# Changing a minibinder against benzoylsuccinyl-CoA thiolase

The target is benzoylsuccinyl-CoA thiolase from Actinomycetota.

Target sequence: MGEPMKQTPVLEGAFVSDPEPALVGSRCRSCETVAFPAGFTCPNPRCAHKDVVATPLSRIGRLASWTTVHFPPPPPFVAPDPFVPITVVEVEFVSEGIQVVGPLAGGSVDQLRMGMAMETVVEPYYSDDSGEVIGWKFRPAGGDAHE

Starting binder sequence: RRYRRRAYFALFKPDSPDVALGAMLLRRPDGEKYLVFLYREGDKYHLWIPNADAREPEEVVADTEEELDEYLERHFRRR

Structure prediction before any mutation:
Amino acid sequence: MGEPMKQTPVLEGAFVSDPEPALVGSRCRSCETVAFPAGFTCPNPRCAHKDVVATPLSRIGRLASWTTVHFPPPPPFVAPDPFVPITVVEVEFVSEGIQVVGPLAGGSVDQLRMGMAMETVVEPYYSDDSGEVIGWKFRPAGGDAHE
Amino acid sequence: RRYRRRAYFALFKPDSPDVALGAMLLRRPDGEKYLVFLYREGDKYHLWIPNADAREPEEVVADTEEELDEYLERHFRRR
Repeated sequence: MGEPMKQTPVLEGAFVSDPEPALVGSRCRSCETVAFPAGFTCPNPRCAHKDVVATPLSRIGRLASWTTVHFPPPPPFVAPDPFVPITVVEVEFVSEGIQVVGPLAGGSVDQLRMGMAMETVVEPYYSDDSGEVIGWKFRPAGGDAHE
Repeated sequence: RRYRRRAYFALFKPDSPDVALGAMLLRRPDGEKYLVFLYREGDKYHLWIPNADAREPEEVVADTEEELDEYLERHFRRR
């Protein structure tokens, strides 16, 4: 591996790349509520305790929905010009009881089927003069034993 | 969605890292899924719905996140 470009996470602490890409949320040790991104307190309104710890989420979830975004966001957000449509997917992490939205990585919209396995990857979202901004994406899981 | 669980999505670079609050795919009564992007700017909270019908994005602006959550419950759940 050569010298990597400078890479900055799109959201600090929201994911890890090693040993395998995974999102990082929080789990309340009292009521076991999981949140993503990780919170400073438990989001469960029926829980008075503030005893959350960081927890990696499952690497594989199931596809719950998707859509293609055809319009750039309004200020203050920045998008490429010209804007290229982006397919976003919603992945359900059943054991954690949450859904996370992210861009589709690899494959095409035509491959998507409700309930299919989706795995977390970490890839560049965009580059600027300072380097790459990286973030989480979801791709169809191949089921391969090698990674 | 009892705890206002939010799928975080920061694909679009904001001017400030603390602006984007979340993104969700929610179903309207027509049965279709729409991206709903929640963000804060100044003292206001915004919903941005980029693939709304009518070929234009929809925006909703409120004083609190809770007002936006109430909007979502009224307009995106089955009736």

Every structure here is a computer model, and every effect on binding is predicted from those models rather than measured.

1. With the starting design as the baseline, is complex formation favoured or disfavoured by the binder change K13G? Neither; predicted formation is essentially unaffected. K13 sits in a binder loop and makes a backbone-to-backbone hydrogen bond with target V78. Glycine loses that bond and only grazes target V10, V78 and Y126. Since the old contact runs through the main chain, the lysine side chain probably contributes little, and even the bond seems dispensable in this design. The change is not kept.

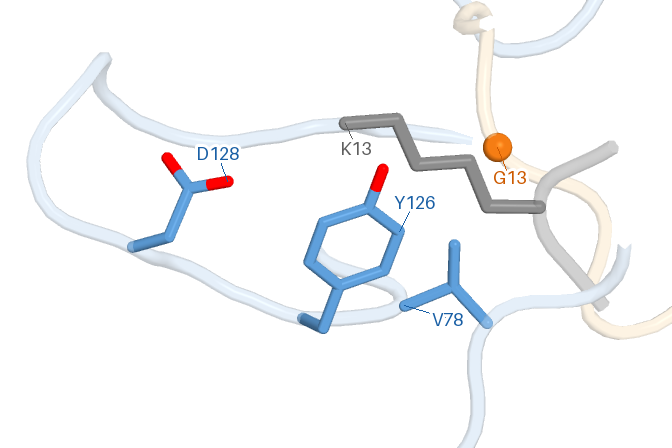
K13G is shown with the old side chain in gray, the new residue in orange and target V78, Y126 and D128 in blue. The close-ups each come from a single predicted structure, whose polar contacts are dashed; the discussion ignores those that don't recur across predictions.

2. Would the Y3F variant outcompete the baseline for the target? Plausibly not; they look evenly matched in the prediction. The binder's loop residue Y3 rests against target N44 and P45. Phenylalanine, which lacks only the hydroxyl, finds no lasting contact, and binder L11 also parts from target Y125. These contacts appear to matter little to the starting design, which remains the baseline.

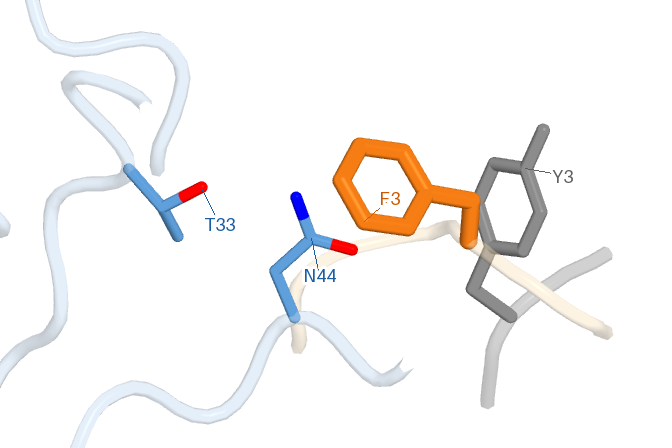
Y3F is shown near target T33 and N44, with the old binder laid onto the new pose.

3. Does F12L hurt or help binding to the target? Neither, according to the prediction. In the binder's loop, F12 lies against target P73, F77, A79, F83 and I86. The smaller leucine keeps only F77 of these, and its backbone hydrogen-bonds to target Y126. Nearby, binder A10 reaches target Y125, and binder L11 gains target P73 and a backbone bond to V78, while binder F9 loses target V101 and G102. The gains may offset the losses. The baseline stays.

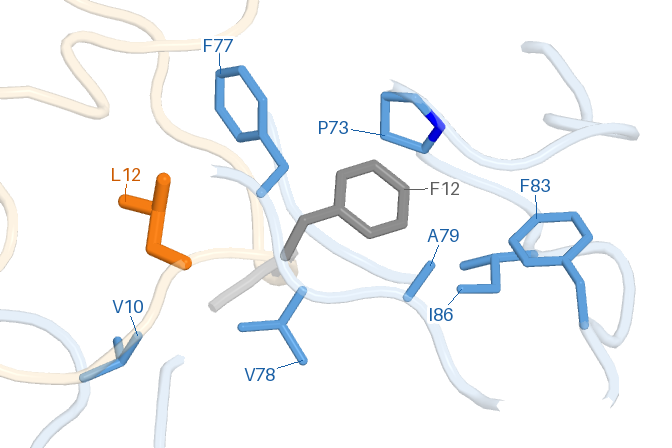
F12L is shown among target V10, P73, F77, V78, A79, F83 and I86.

4. Do A7Q and R55N together give better affinity than the baseline has? No, predicted affinity is about equal. Both positions are in binder loops. A7 touches target V100 and V101, whereas glutamine keeps only V100, and position 55 merely brushes target F71 before and after. Binder L11 gains target P103, but binder Y8 comes away from target F36, P37 and W136. The contacts do not explain why that loss costs so little. Neither change is kept.

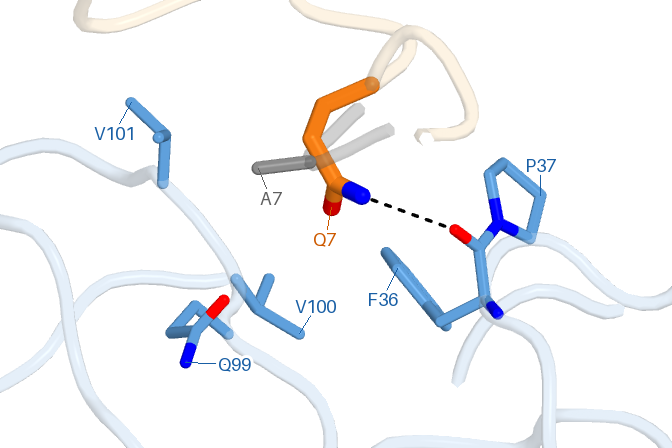
A7Q is shown with target F36, P37, Q99, V100 and V101.

5. Is the A20Y variant worse at binding the target than the baseline? No, it is predicted to be equivalent. A20, on the binder's first strand, already touches target F77, and the much larger tyrosine finds the same partner and no other. Elsewhere, binder F12 picks up target P80. A ring might be expected to pair well with a phenylalanine, but here it seems to offer no more than a methyl group does. Alanine stays.

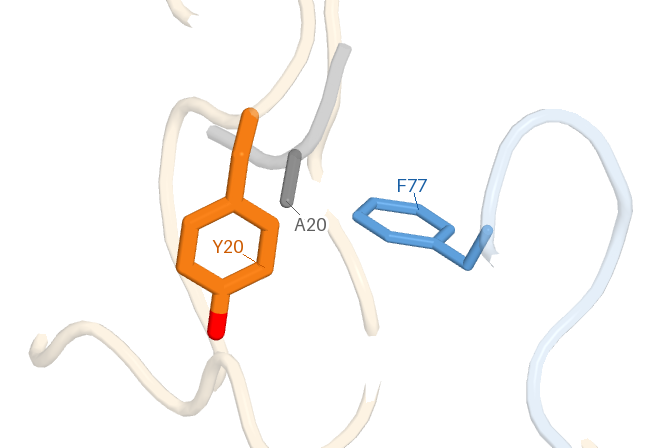
A20Y is shown beside target F77.

6. With L35E, would the binder hold the target more firmly? No, less firmly, by the prediction. L35, on the binder's second strand, makes a hydrophobic contact with target V69. The glutamate variant cannot be placed on the target with confidence, so its contacts are unknown. One plausible cause is that a carboxylate facing valine gives up water and receives no polar partner in return. Leucine is retained.

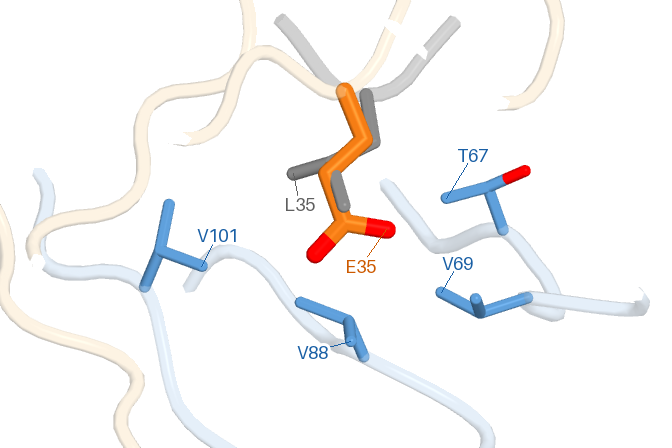
L35E is shown with target T67, V69, V88 and V101.

7. Is complex formation favoured or disfavoured by F9W with A10N? Favoured, and by a large predicted margin. In the binder's loop, F9 sits against target V88, V101, G102 and P103. Tryptophan keeps them all, extends to target W136 and hydrogen-bonds to target Y125, something its ring NH allows and phenylalanine cannot offer. N10 preserves alanine's contact with target V10 and adds a hydrogen bond to that residue's backbone. Binder L11 trades target Y125 for F77 and a backbone bond to V78, and binder F12 gains target P76, while binder K33 and Y39 lose target S65 and P74, respectively. Fuller packing and new hydrogen bonds probably explain the gain, though neither change can be credited alone. Both enter the baseline.

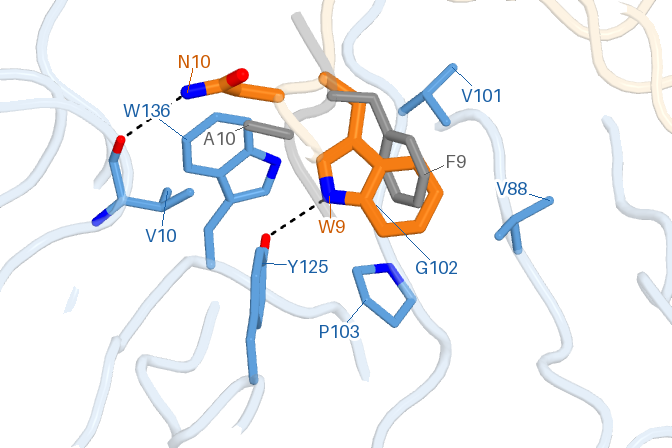
F9W and A10N are shown with target V10, V88, V101, G102, P103, Y125 and W136.

8. Would a variant with R5E and Y8K outcompete this baseline? No, it is predicted to lose heavily. In the binder's loop, R5 hydrogen-bonds to the backbone of target V34, whereas glutamate only skims target P43. Binder Y8 nestles among target L11, F36, P37 and W136 and shares a backbone hydrogen bond with target V101; lysine makes only glancing contacts in that area. Binder A7 also loses target Q99 and V100, and binder N10 loses its bond to target V10. Gains such as a salt bridge from binder K33 to target E90 do not compensate. Lysine probably suits the nonpolar patch poorly, but glutamate also cannot replace arginine as a hydrogen-bond donor, so either or both may be responsible. Neither is kept.

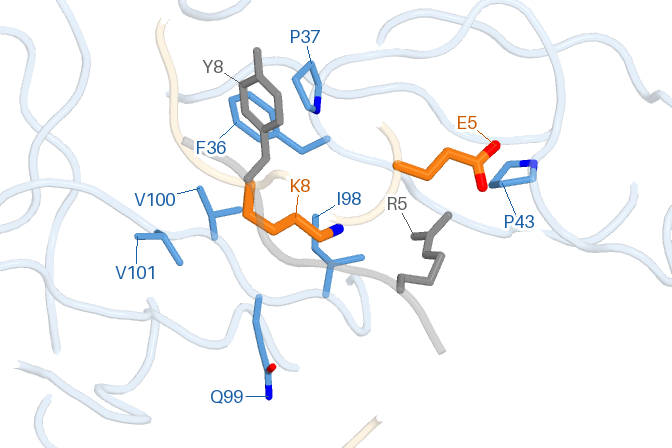
Y8K and R5E are shown with target F36, P37, P43, I98, Q99, V100 and V101.

9. Does F12I hurt or help binding? Neither; computed binding is about the same. In the current baseline, binder F12 leans on target P76 and F77, and isoleucine does likewise. Binder Y39 gains target P76, while binder A7 and L25 lose target V100 and V88, respectively. Together with step 3, this suggests that a sizeable aliphatic side chain can stand in for the ring at this loop position. The baseline keeps F12.

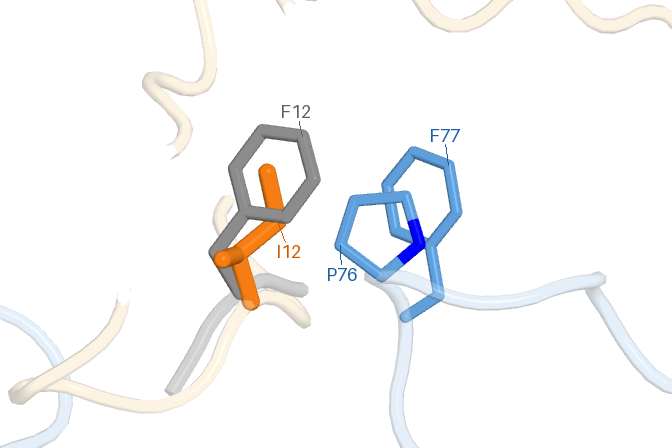
F12I is shown beside target P76 and F77.

10. Does W9K give better affinity than the baseline has? No, predicted affinity is far poorer. Binder W9 spans target V88, V101, G102, P103 and W136 and bonds to Y125. Lysine abandons that site and lies against target V10. The whole binder shifts, with its A7 leaving target Q99 and V100 and its Y8 leaving target L11, although its K33 gains a salt bridge to target E90. This single change suggests that position 9 is an anchor, where a flexible, charged chain cannot replace a broad ring. W9 stays.

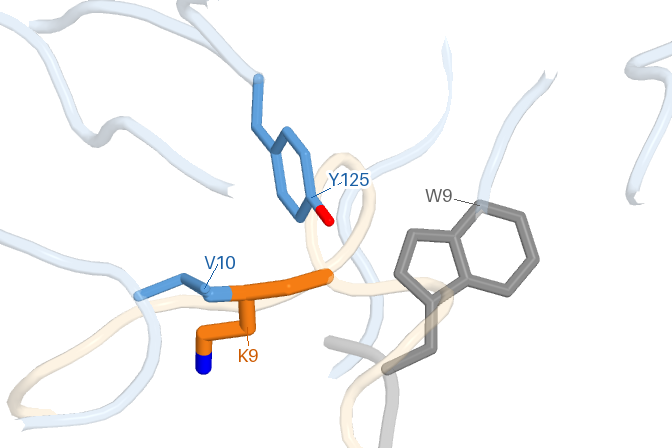
W9K is shown with target V10 and Y125, with the old binder laid onto the new pose.

11. Is the L25I variant worse at binding than the baseline? No, it is predicted to be better. On the binder's first strand, L25 meets target S65, W66, T67 and V88. Isoleucine keeps these, adds target V89 and E90, and hydrogen-bonds to E90 through its backbone. Binder N51 also bonds to target T67, and binder A54 reaches target F71. Leucine and isoleucine are isomers, so shape is the likely cause: isoleucine branches nearer the backbone, which suits a strand and may seat it more closely against the target's strands. L25I joins the baseline.

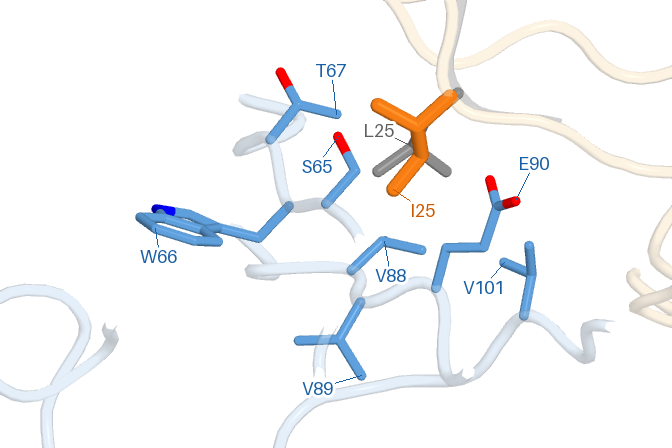
L25I is shown with target S65, W66, T67, V88, V89, E90 and V101.

12. With R55P, would the binder hold the target more firmly? Yes, the modelled hold is firmer. The binder's loop residue R55 has no stable partner on the target, whereas proline settles against target F71. Binder L35, N51 and A54 give up their respective contacts with target V88, T67 and F71. Proline fits well against aromatic rings and restricts loop motion, and either property may help. Asparagine, tried alongside A7Q in step 4, only brushes the same ring. R55P is carried forward.

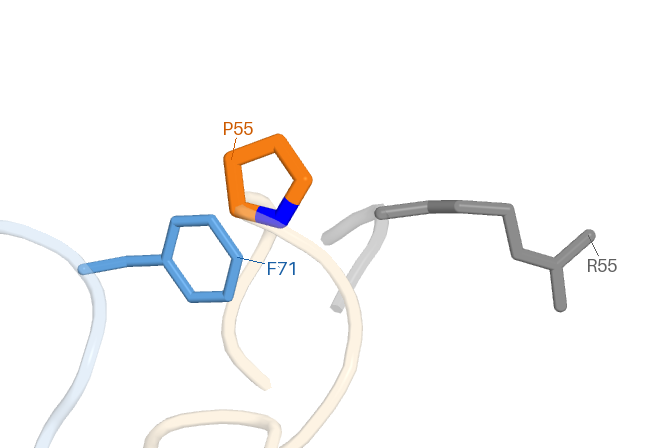
R55P is shown beside target F71, with the old binder laid onto the new pose.

13. Is complex formation favoured or disfavoured by Y8F? Neither; it is predicted to be about the same. Like tyrosine, binder F8 sits among target L11, F36, P37 and W136 and keeps the backbone bond to target V101. Further along the loop, binder L11 loses its backbone bond to target V78. The ring and main chain appear to do the work at position 8, with little owed to the hydroxyl. The baseline retains Y8.

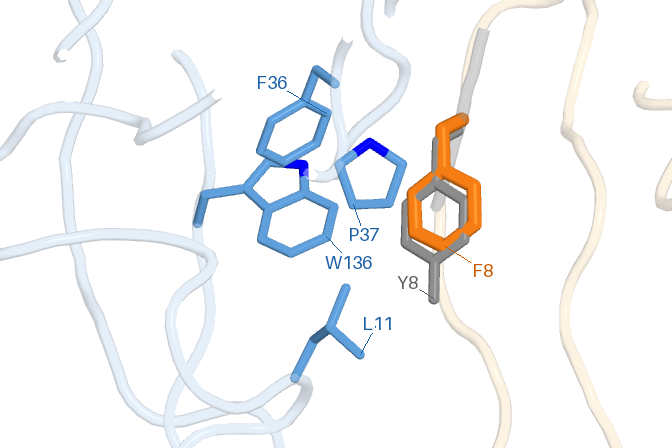
Y8F is shown among target L11, F36, P37 and W136.

14. Would a variant with Y8F and I25L outcompete the baseline? No, it is expected to lose by a wide margin. Binder F8 again preserves tyrosine's contacts. Leucine at binder position 25, however, touches only target T67 and V101, giving up S65, W66, V88, V89 and E90, including the hydrogen bond. Binder K33 loses its bond to the backbone of target W66, though it gains target S65. Steps 11 and 13 point to I25L as the likelier cause, but the drop exceeds the earlier gain from L25I, so F8 or the presence of P55 may amplify it. Neither change is kept.

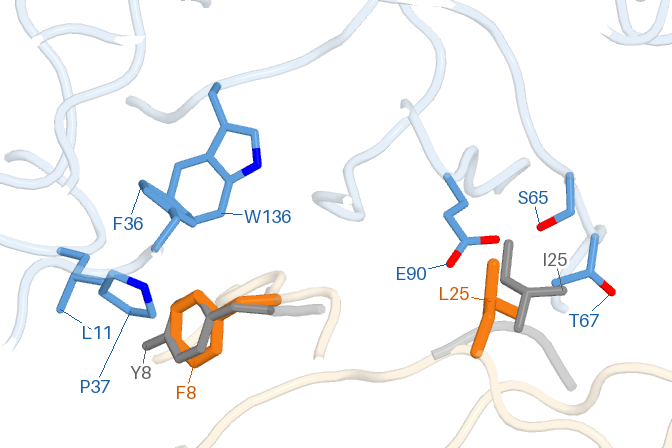
Y8F and I25L are shown with target L11, F36, P37, S65, T67, E90 and W136.

15. Does F12G hurt or help binding? It hurts predicted binding severely. Glycine removes the binder side chain that covers target P76 and F77, leaving a backbone hydrogen bond to target Y126. Binder Y8, A23 and K33 lose contacts with target L11, V101 and T67, respectively, and gains such as binder A20 meeting target F77 do not make up for it. Since leucine and isoleucine are tolerated on earlier baselines, the position probably needs hydrophobic bulk, and glycine may also leave the loop too flexible. F12 remains.

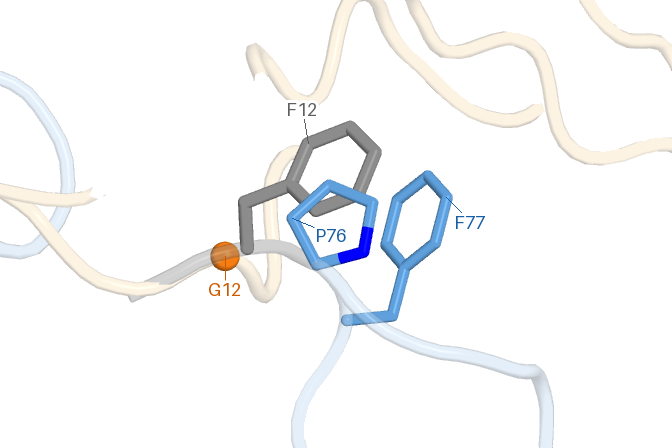
F12G is shown beside target P76 and F77.

16. Does Y3W give better affinity than the baseline has? No, computed affinity is poorer. Binder Y3 lies along target P43, N44 and P45, and tryptophan keeps only N44 and P45. Further away, binder P14 leaves target V10 and binder P55 leaves target F71. The local loss hardly explains the result, because phenylalanine gives up this site at no apparent cost in step 2. The bulkier ring may instead disturb how the rest of the binder sits. The change is not kept.

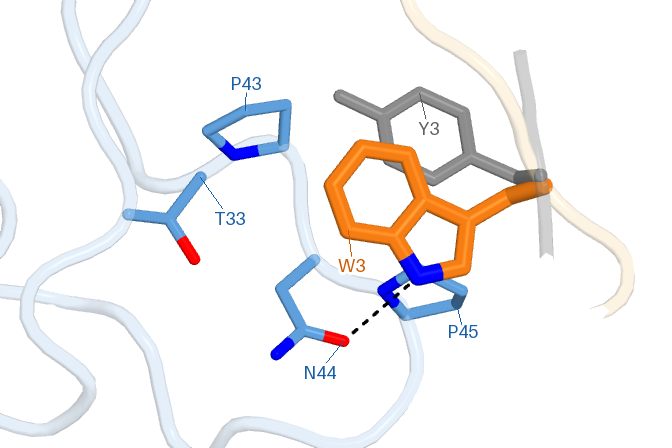
Y3W is shown with target T33, P43, N44 and P45.

The best design overall is the baseline reached in step 12, carrying F9W, A10N, L25I and R55P. It is predicted to bind far better than the starting design, and its interface is modelled with confidence.

Final binder sequence: RRYRRRAYWNLFKPDSPDVALGAMILRRPDGEKYLVFLYREGDKYHLWIPNADAPEPEEVVADTEEELDEYLERHFRRR

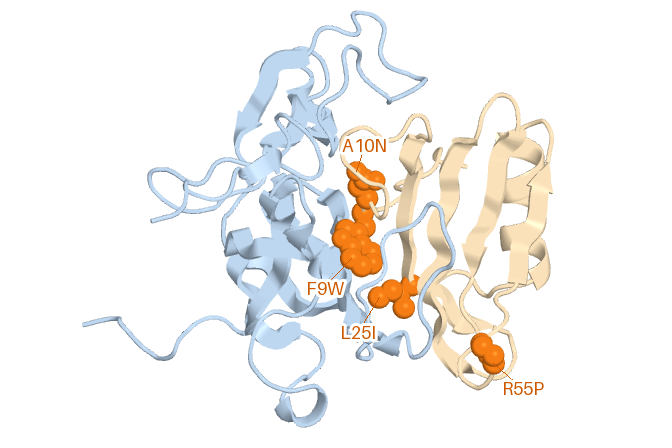
The whole final complex is shown with the target in pale blue, the binder in pale orange and the side chains that differ from the start as orange spheres.

For this target, the predictions favour a binder loop that presents large hydrophobic side chains and is secured by hydrogen bonds to the target's backbone. Binder position 8 suits tyrosine or phenylalanine against target L11, F36, P37 and W136. Position 9 suits a broad aromatic ring between target V88, P103 and W136, and the best combination tried is binder W9 with N10, bonding to target Y125 and V10. Binder position 12 needs nonpolar bulk against target F77, which phenylalanine, leucine or isoleucine can supply.

Beyond that loop, the predictions favour binder I25 against the target strands around W66 and V88, a nonpolar binder L35 against target V69, and binder P55 against target F71. They disfavour lysine at binder position 9, glutamate at 35, R5E combined with Y8K, glycine at 12, tryptophan at 3 and a return to leucine at 25. Extra size alone, as at binder position 20, brings no predicted benefit when the larger side chain finds no new partner.